Interviewer: The target is a PIN domain-containing protein from bacteria, possibly one domain of a longer chain, and the binder is a minibinder of 63 residues.
Target sequence: MGQIVALLDACVLYSAPLRDLFVQLAVDGVYQAKWTNQIHDEWIDSILKVRSDINRESLEYVRDLMNRHVADSMVEDYQSLIQNLILPDPKDRHILAAAIQVNARIITFNLVDFPTKILDCSNSLFHQ
Starting binder sequence: DFEFFDSASFFLKFKKKLSEEEKEELKKLFQFLVNNKDMKDEEIKKALKMLLKMGEKLYKESQ
Which part of the target is in play?

Designer: A largely greasy patch. Target helices supply P17, L18, L21, F22, L25, V62, L65 and L111, strands supply R105 and I107, and loops supply I4, V30, Y31, I54 and F109. Charged residues such as R19, D20, R51 and D53 sit among them. Every structure and binding outcome we discuss comes from a structure prediction model, not from an experiment. The starting design has no reliably predicted placement on the target, so its contacts can't be read.

Interviewer: Take the mutant with L33K on binder helix 2 and L51M on helix 3. Does it sacrifice binding strength?

Designer: Yes, predicted strength is sacrificed, and the working design stays as it was. K33 puts a charge where there was a greasy side chain, while M51 stays greasy. Neither version docks dependably, so no contact explains the drop, and the pair can't be separated.

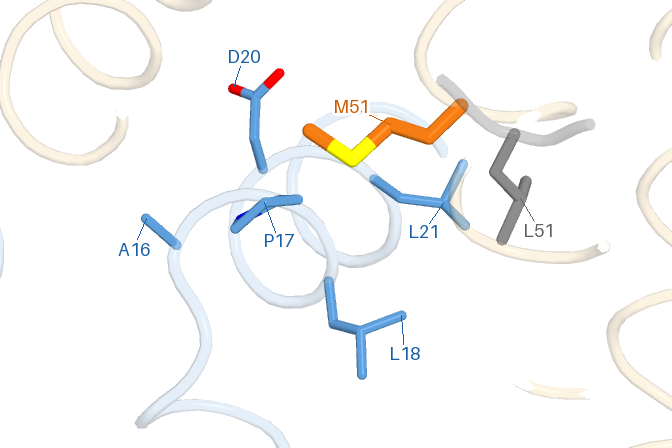
Close-up of L51M, the old binder laid onto the new pose, with the old side chain in gray, the new one in orange and target residues A16, P17, L18, D20 and L21 in blue. These views use one predicted model apiece and draw its polar contacts as dashes; only those that persist from model to model count as bonds in the text.

Interviewer: Next, L33Y on helix 2 with L52F on helix 3. Is affinity pushed up or down?

Designer: Down, by the prediction, so neither mutation is kept. Both swap leucine for a bulkier aromatic ring, and tyrosine adds a hydroxyl. Extra bulk may fit poorly, but without a trustworthy pose that is only a guess.

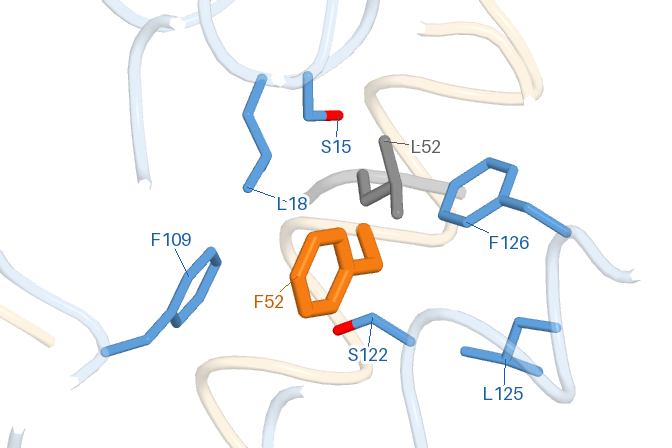
Close-up of L52F, with target residues S15, L18, F109, S122, L125 and F126.

Interviewer: L48E, on helix 3. Is this mutant predicted to strengthen or weaken binding?

Designer: Predicted to weaken it; L48 stays. Glutamate replaces a greasy side chain with a negative charge, which probably suits a greasy surface badly. The contacts themselves remain unresolved before and after.

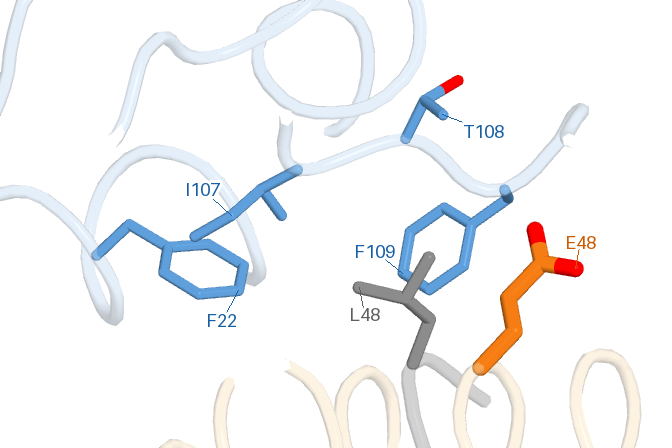
Close-up of L48E, with target residues F22, I107, T108 and F109.

Interviewer: Claim: the mutant with F14W on helix 1 and F30E on helix 2 is a better binder than the working design. Agree or disagree?

Designer: Disagree; it is predicted to bind worse, and both phenylalanines remain. W14 is still aromatic, only larger, whereas E30 trades a ring for a charge. The mutations came together, so the blame can't be assigned, and the model settles on no clear docking.

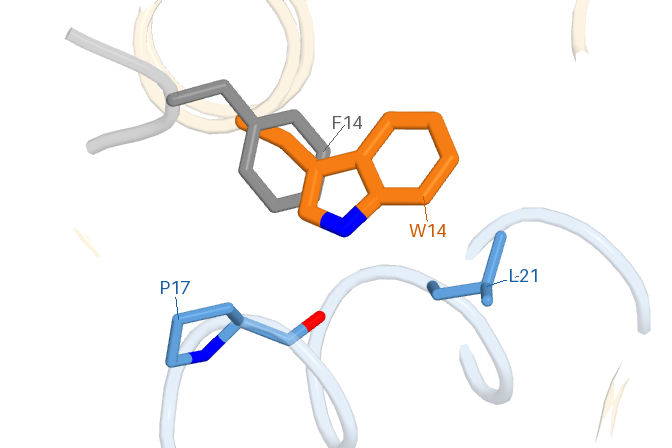
Close-up of F14W, the old binder laid onto the new pose, with target residues P17 and L21.

Interviewer: Now F4E, in the loop near the start of the chain, with L51K on helix 3. Does that sacrifice binding strength?

Designer: Yes, the model expects weaker binding, and the pair is dropped. Each mutation turns a greasy side chain into a charged one, a plausible cost at a greasy interface. With the placement still uncertain, no lost contact can be named.

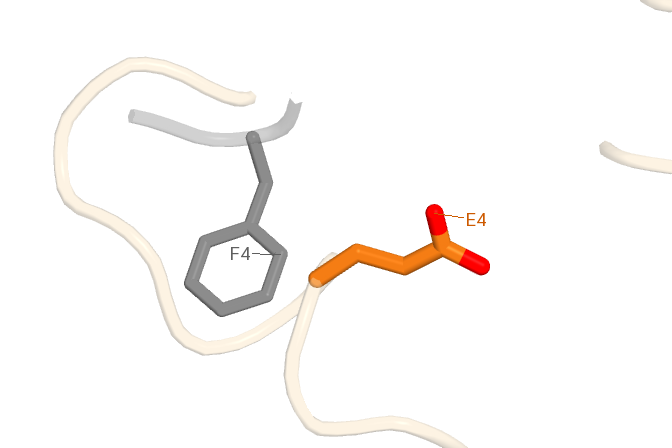
Close-up of F4E, the old binder laid onto the new pose, with no target residue close enough to be drawn.

Interviewer: F2E, in the same loop. Does it push affinity up or down?

Designer: Neither direction, it seems: predicted affinity is about unchanged, and F2 is retained. Swapping a ring for a negative charge is drastic, so this position may matter little here. The pose is too uncertain to say more.

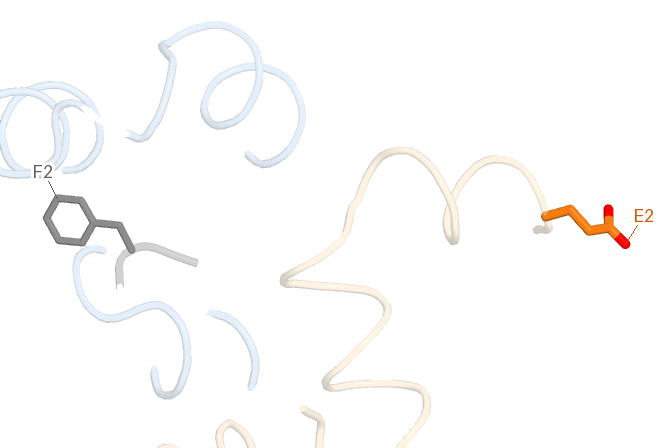
Close-up of F2E, the old binder laid onto the new pose, with no target residue close enough to be drawn.

Interviewer: L26A, on helix 2. Stronger or weaker binding?

Designer: Predicted to strengthen it, so A26 joins the working design. L26 had no readable contacts; A26 now lies lightly against target residues L21 and L25. Alanine is much smaller than leucine, and less bulk may let the helix sit better there.

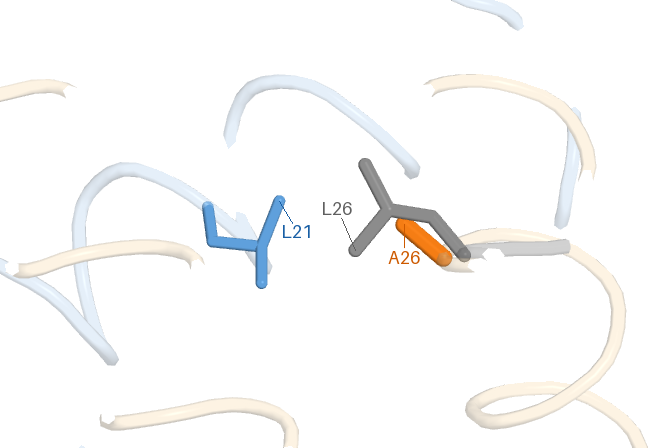
Close-up of L26A, with target residue L21.

Interviewer: Claim: F30Y, also on helix 2, makes a better binder than the working design. Agree?

Designer: Disagree; it is predicted to be far worse, and F30 stays. In the working design F30 packs against the target's F22, L25 and Y31. The mutant has no dependable pose, so those contacts can't be counted on. The two side chains differ by one hydroxyl, and that added polarity may be unwelcome among greasy neighbors.

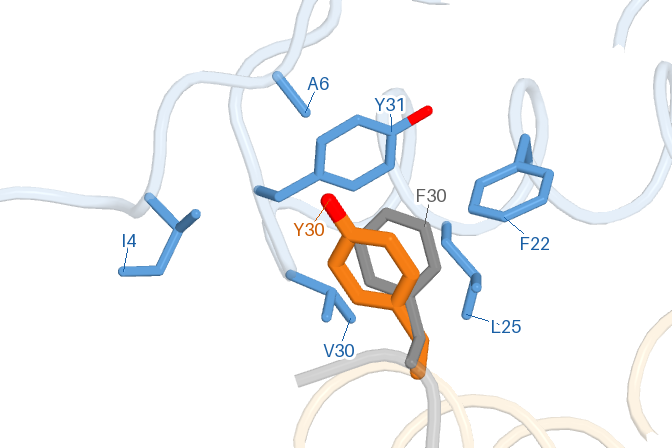
Close-up of F30Y, with target residues I4, A6, F22, L25, V30 and Y31.

Interviewer: K27I, on helix 2. Does it sacrifice binding strength?

Designer: No, predicted strength is preserved, but with no gain the working design keeps K27. Both side chains pack on V30, so the lysine's charge seems unnecessary for that contact. The pose shifts: D41 gains a hydrogen bond to the backbone of L111, and K45 moves from L111 to F109.

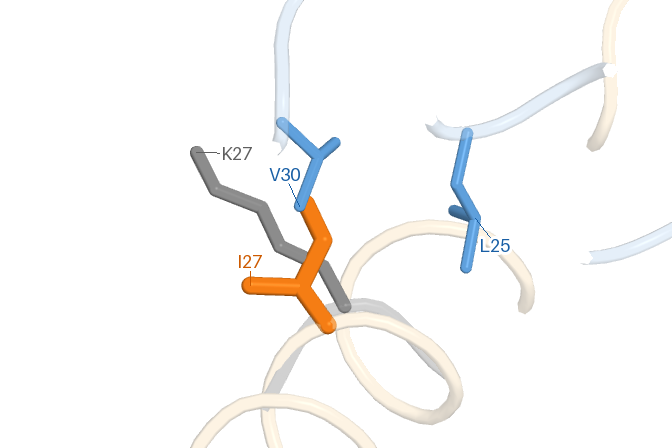
Close-up of K27I, with target residues L25 and V30.

Interviewer: A8N on helix 1 with F30W on helix 2. Affinity up or down?

Designer: Down, and steeply, in the prediction; both mutations are discarded. A8 had no steady contact to lose, while F30 packed on F22, L25 and Y31. Once more no reliable pose survives. Tryptophan is larger than phenylalanine and may not fit, though A8N could contribute.

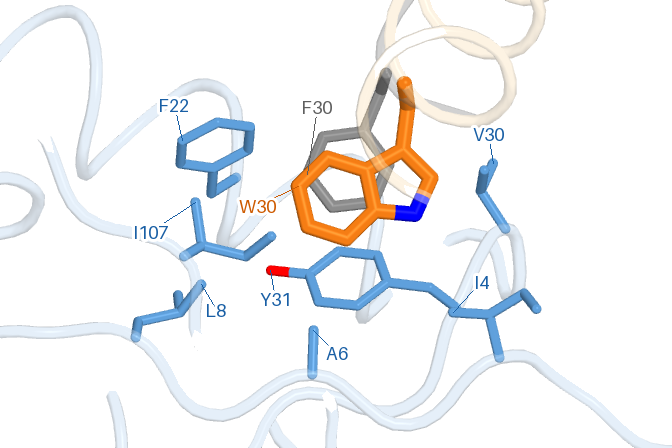
Close-up of F30W, with target residues I4, A6, L8, F22, V30, Y31 and I107.

Interviewer: S7P on helix 1 with G55S on helix 3. Does this mutant strengthen or weaken binding?

Designer: Predicted to strengthen it, by a wide margin, and both mutations are carried forward. G55 only grazed P17 and L21. S55 packs on P17, L18 and L21, and its side chain hydrogen-bonds to the backbone of L18. P7 loses the contact S7 had with V62. Serine's small polar side chain offers a likely reason, but the two changes were never tested apart.

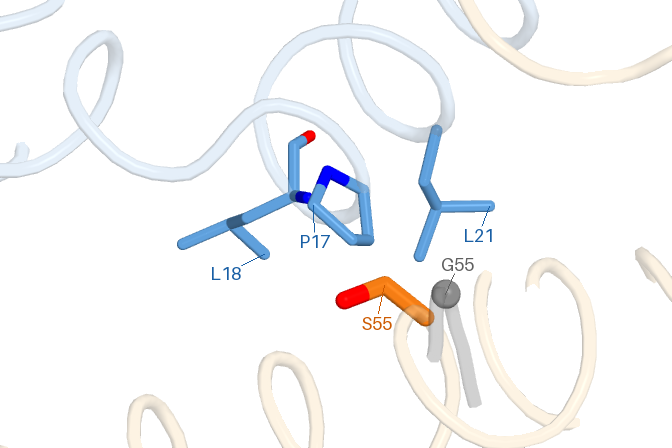
Close-up of G55S, with target residues P17, L18 and L21.

Interviewer: Claim: K45L with S55I, both on helix 3, beats the working design. Agree or disagree?

Designer: Disagree; the mutant is predicted to bind far worse, so K45 and S55 stay. K45 packed on L111, and S55 had its packing and its hydrogen bond to L18. Isoleucine's side chain can't hydrogen-bond, a probable cost, but K45L changed too, and the predicted pose is no longer reliable.

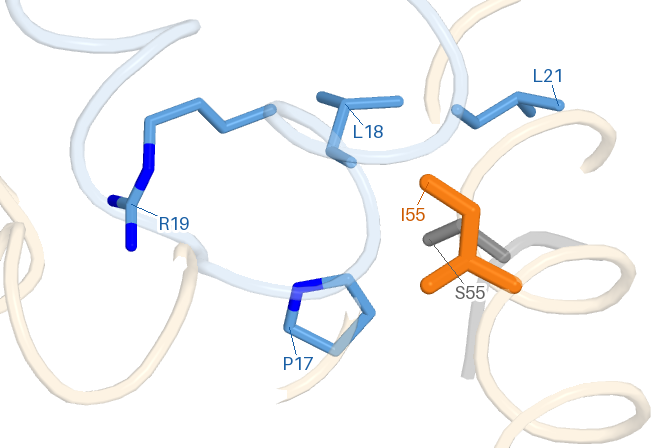
Close-up of S55I, the variant laid onto the earlier design's pose, with target residues P17, L18, R19 and L21.

Interviewer: K37E, in the loop between helices 2 and 3. Is binding strength sacrificed?

Designer: Yes, heavily, by the model's estimate, and K37 is kept. K37 packs on the target's R105; E37 only grazes it. Opposite charges might have been expected to help, so charge doesn't explain this. Elsewhere F4 gains I54, N35 gains I4 and Y59 gains A16, while L18 loses Q24 and K45 loses L111.

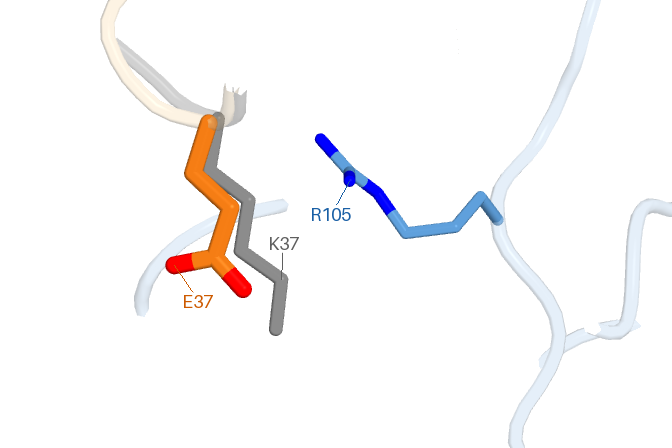
Close-up of K37E, with target residue R105.

Interviewer: Its neighbor, then: N36D. Up or down for affinity?

Designer: Down, in the prediction, and N36 remains. N36 has a slight contact with R105, and D36 has no steady one. The pose shifts and L33 gains packing on I107, which doesn't make up for it. The contacts don't really explain why an acid does worse beside an arginine.

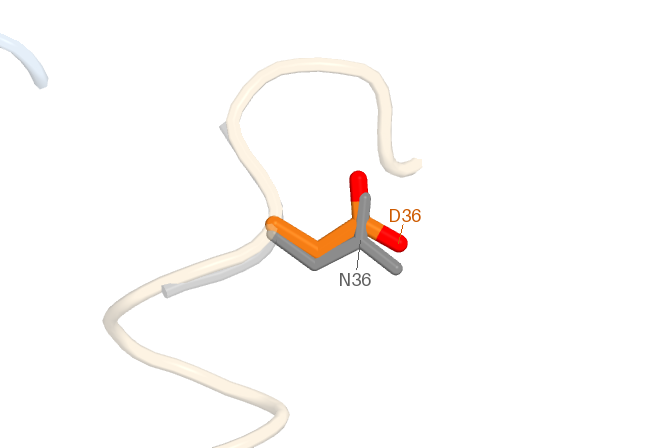
Close-up of N36D, with no target residue close enough to be drawn.

Interviewer: K45V, on helix 3. Stronger or weaker?

Designer: Predicted to weaken it greatly, so K45 is retained. K45 packs on L111, but V45 touches nothing steadily. Valine is much shorter than lysine and perhaps can't reach. The pose moves as well, with N35 gaining I4 and L18 losing Q24.

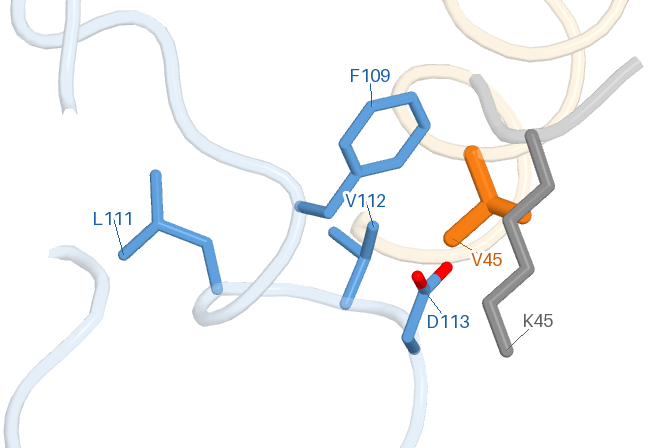
Close-up of K45V, with target residues F109, L111, V112 and D113.

Interviewer: Claim: K13R on helix 1 with L51K on helix 3 improves on the working design. Agree?

Designer: Disagree; it is predicted to be far worse, and neither mutation is adopted. K13 had no steady contact, and arginine keeps its positive charge. L51 packs on F22, a greasy contact that a charged lysine probably serves poorly. The pair leaves no dependable pose, and its effects aren't separated.

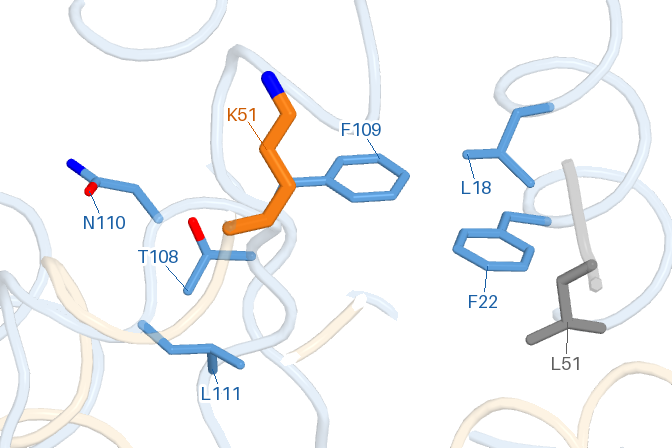
Close-up of L51K, the variant laid onto the earlier design's pose, with target residues L18, F22, T108, F109, N110 and L111.

Interviewer: K17R on helix 1 with V34S on helix 2. Does the pair sacrifice binding strength?

Designer: Yes, a great deal of it, as predicted, and the working design is unchanged. V34 packs on I4 and its backbone hydrogen-bonds to R105; S34 keeps the packing but loses the hydrogen bond. R17 loses K17's faint touch on Q24. The pose shifts too, with A26 trading L21 for L25. Serine is smaller and more polar than valine, which may hurt, but K17R could share the blame.

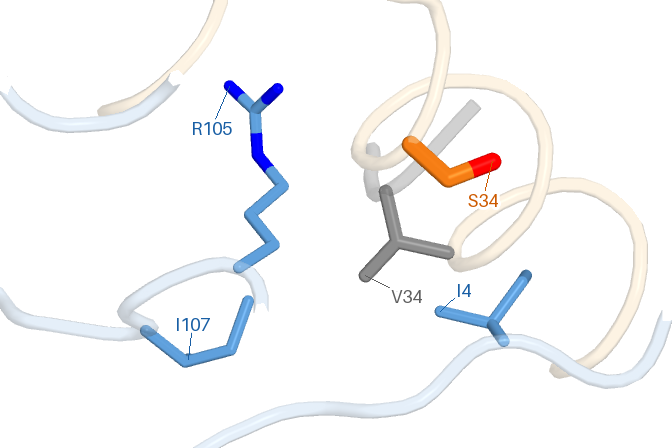
Close-up of V34S, with target residues I4, R105 and I107.

Interviewer: L12Y on helix 1 with L18N in the loop after it. Which way does affinity go?

Designer: Up, according to the prediction, and both mutations enter the working design. Oddly, the changed residues lose contacts: L12 packed on L65, and L18 packed on Q24 with a backbone hydrogen bond to it, yet Y12 and N18 hold nothing steadily. The pose shifts, and F2 gains I54, K27 gains L25 and F30 gains V30, while K23 loses its salt bridge with D28. The benefit may come from that new placement, but the contacts don't prove it.

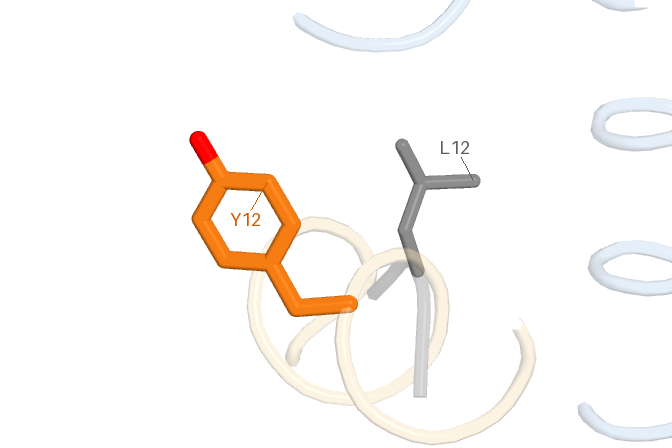
Close-up of L12Y, the old binder laid onto the new pose, with no target residue close enough to be drawn.

Interviewer: K27V on helix 2 with L52Y on helix 3. Stronger or weaker binding?

Designer: Predicted to weaken it, so the pair is rejected. V27 keeps V30 but loses L25, perhaps because valine is shorter than lysine. Y52 keeps L18 and adds S15. The shifted pose also gains F10 on V23, K23 with D28 and Y59 on A16, so a longer list of contacts doesn't guarantee a better prediction.

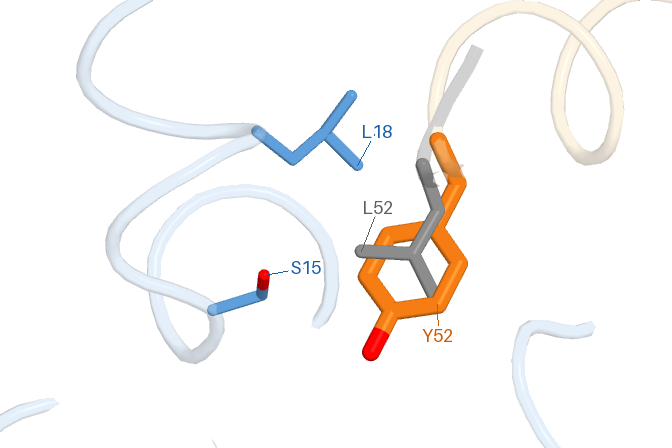
Close-up of L52Y, with target residues S15 and L18.

Interviewer: Where does that leave the best design?

Designer: With L26A, S7P, G55S, L12Y and L18N together. It is predicted to bind far better than the start, through a confidently modelled interface.
Final binder sequence: DFEFFDPASFFYKFKKKNSEEEKEEAKKLFQFLVNNKDMKDEEIKKALKMLLKMSEKLYKESQ

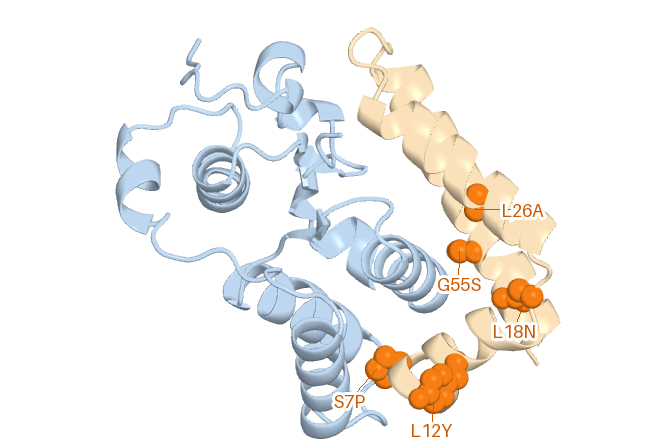
The whole final complex, target in pale blue and binder in pale orange, with the side chains that differ from the start shown as orange spheres.

Interviewer: So what does this target want from a binder?

Designer: The predictions favor greasy side chains over most of the patch. Phenylalanine at 30 looks central, packing on F22, L25, V30 and Y31: tyrosine alone does far worse, and the mutants carrying glutamate or tryptophan also fall. Leucine at 51, against F22, and leucine at 48, against F109, look worth keeping. L48E does worse alone; 51 was only ever changed alongside something else. Valine at 34 sits on I4, with its backbone bonded to R105, and serine there fares badly in a pair.

Where helix 3 meets P17, L18 and L21, a small polar side chain is favored: serine at 55. At 26, against L21, small alanine beats leucine. Lysine at 45 is best left alone, since valine does far worse, even though the final pose shows no contact for it. At 27, isoleucine matches lysine, while valine was tried only in a losing pair.

The things to avoid are charge in the greasy core, extra bulk at 30, and acids at 36 and 37, although the contacts don't explain that last one. Aromatics at 52 lose twice, both times in pairs. Positions 12 and 18 accept more polar residues, but only as a pair, and for reasons the contacts leave open.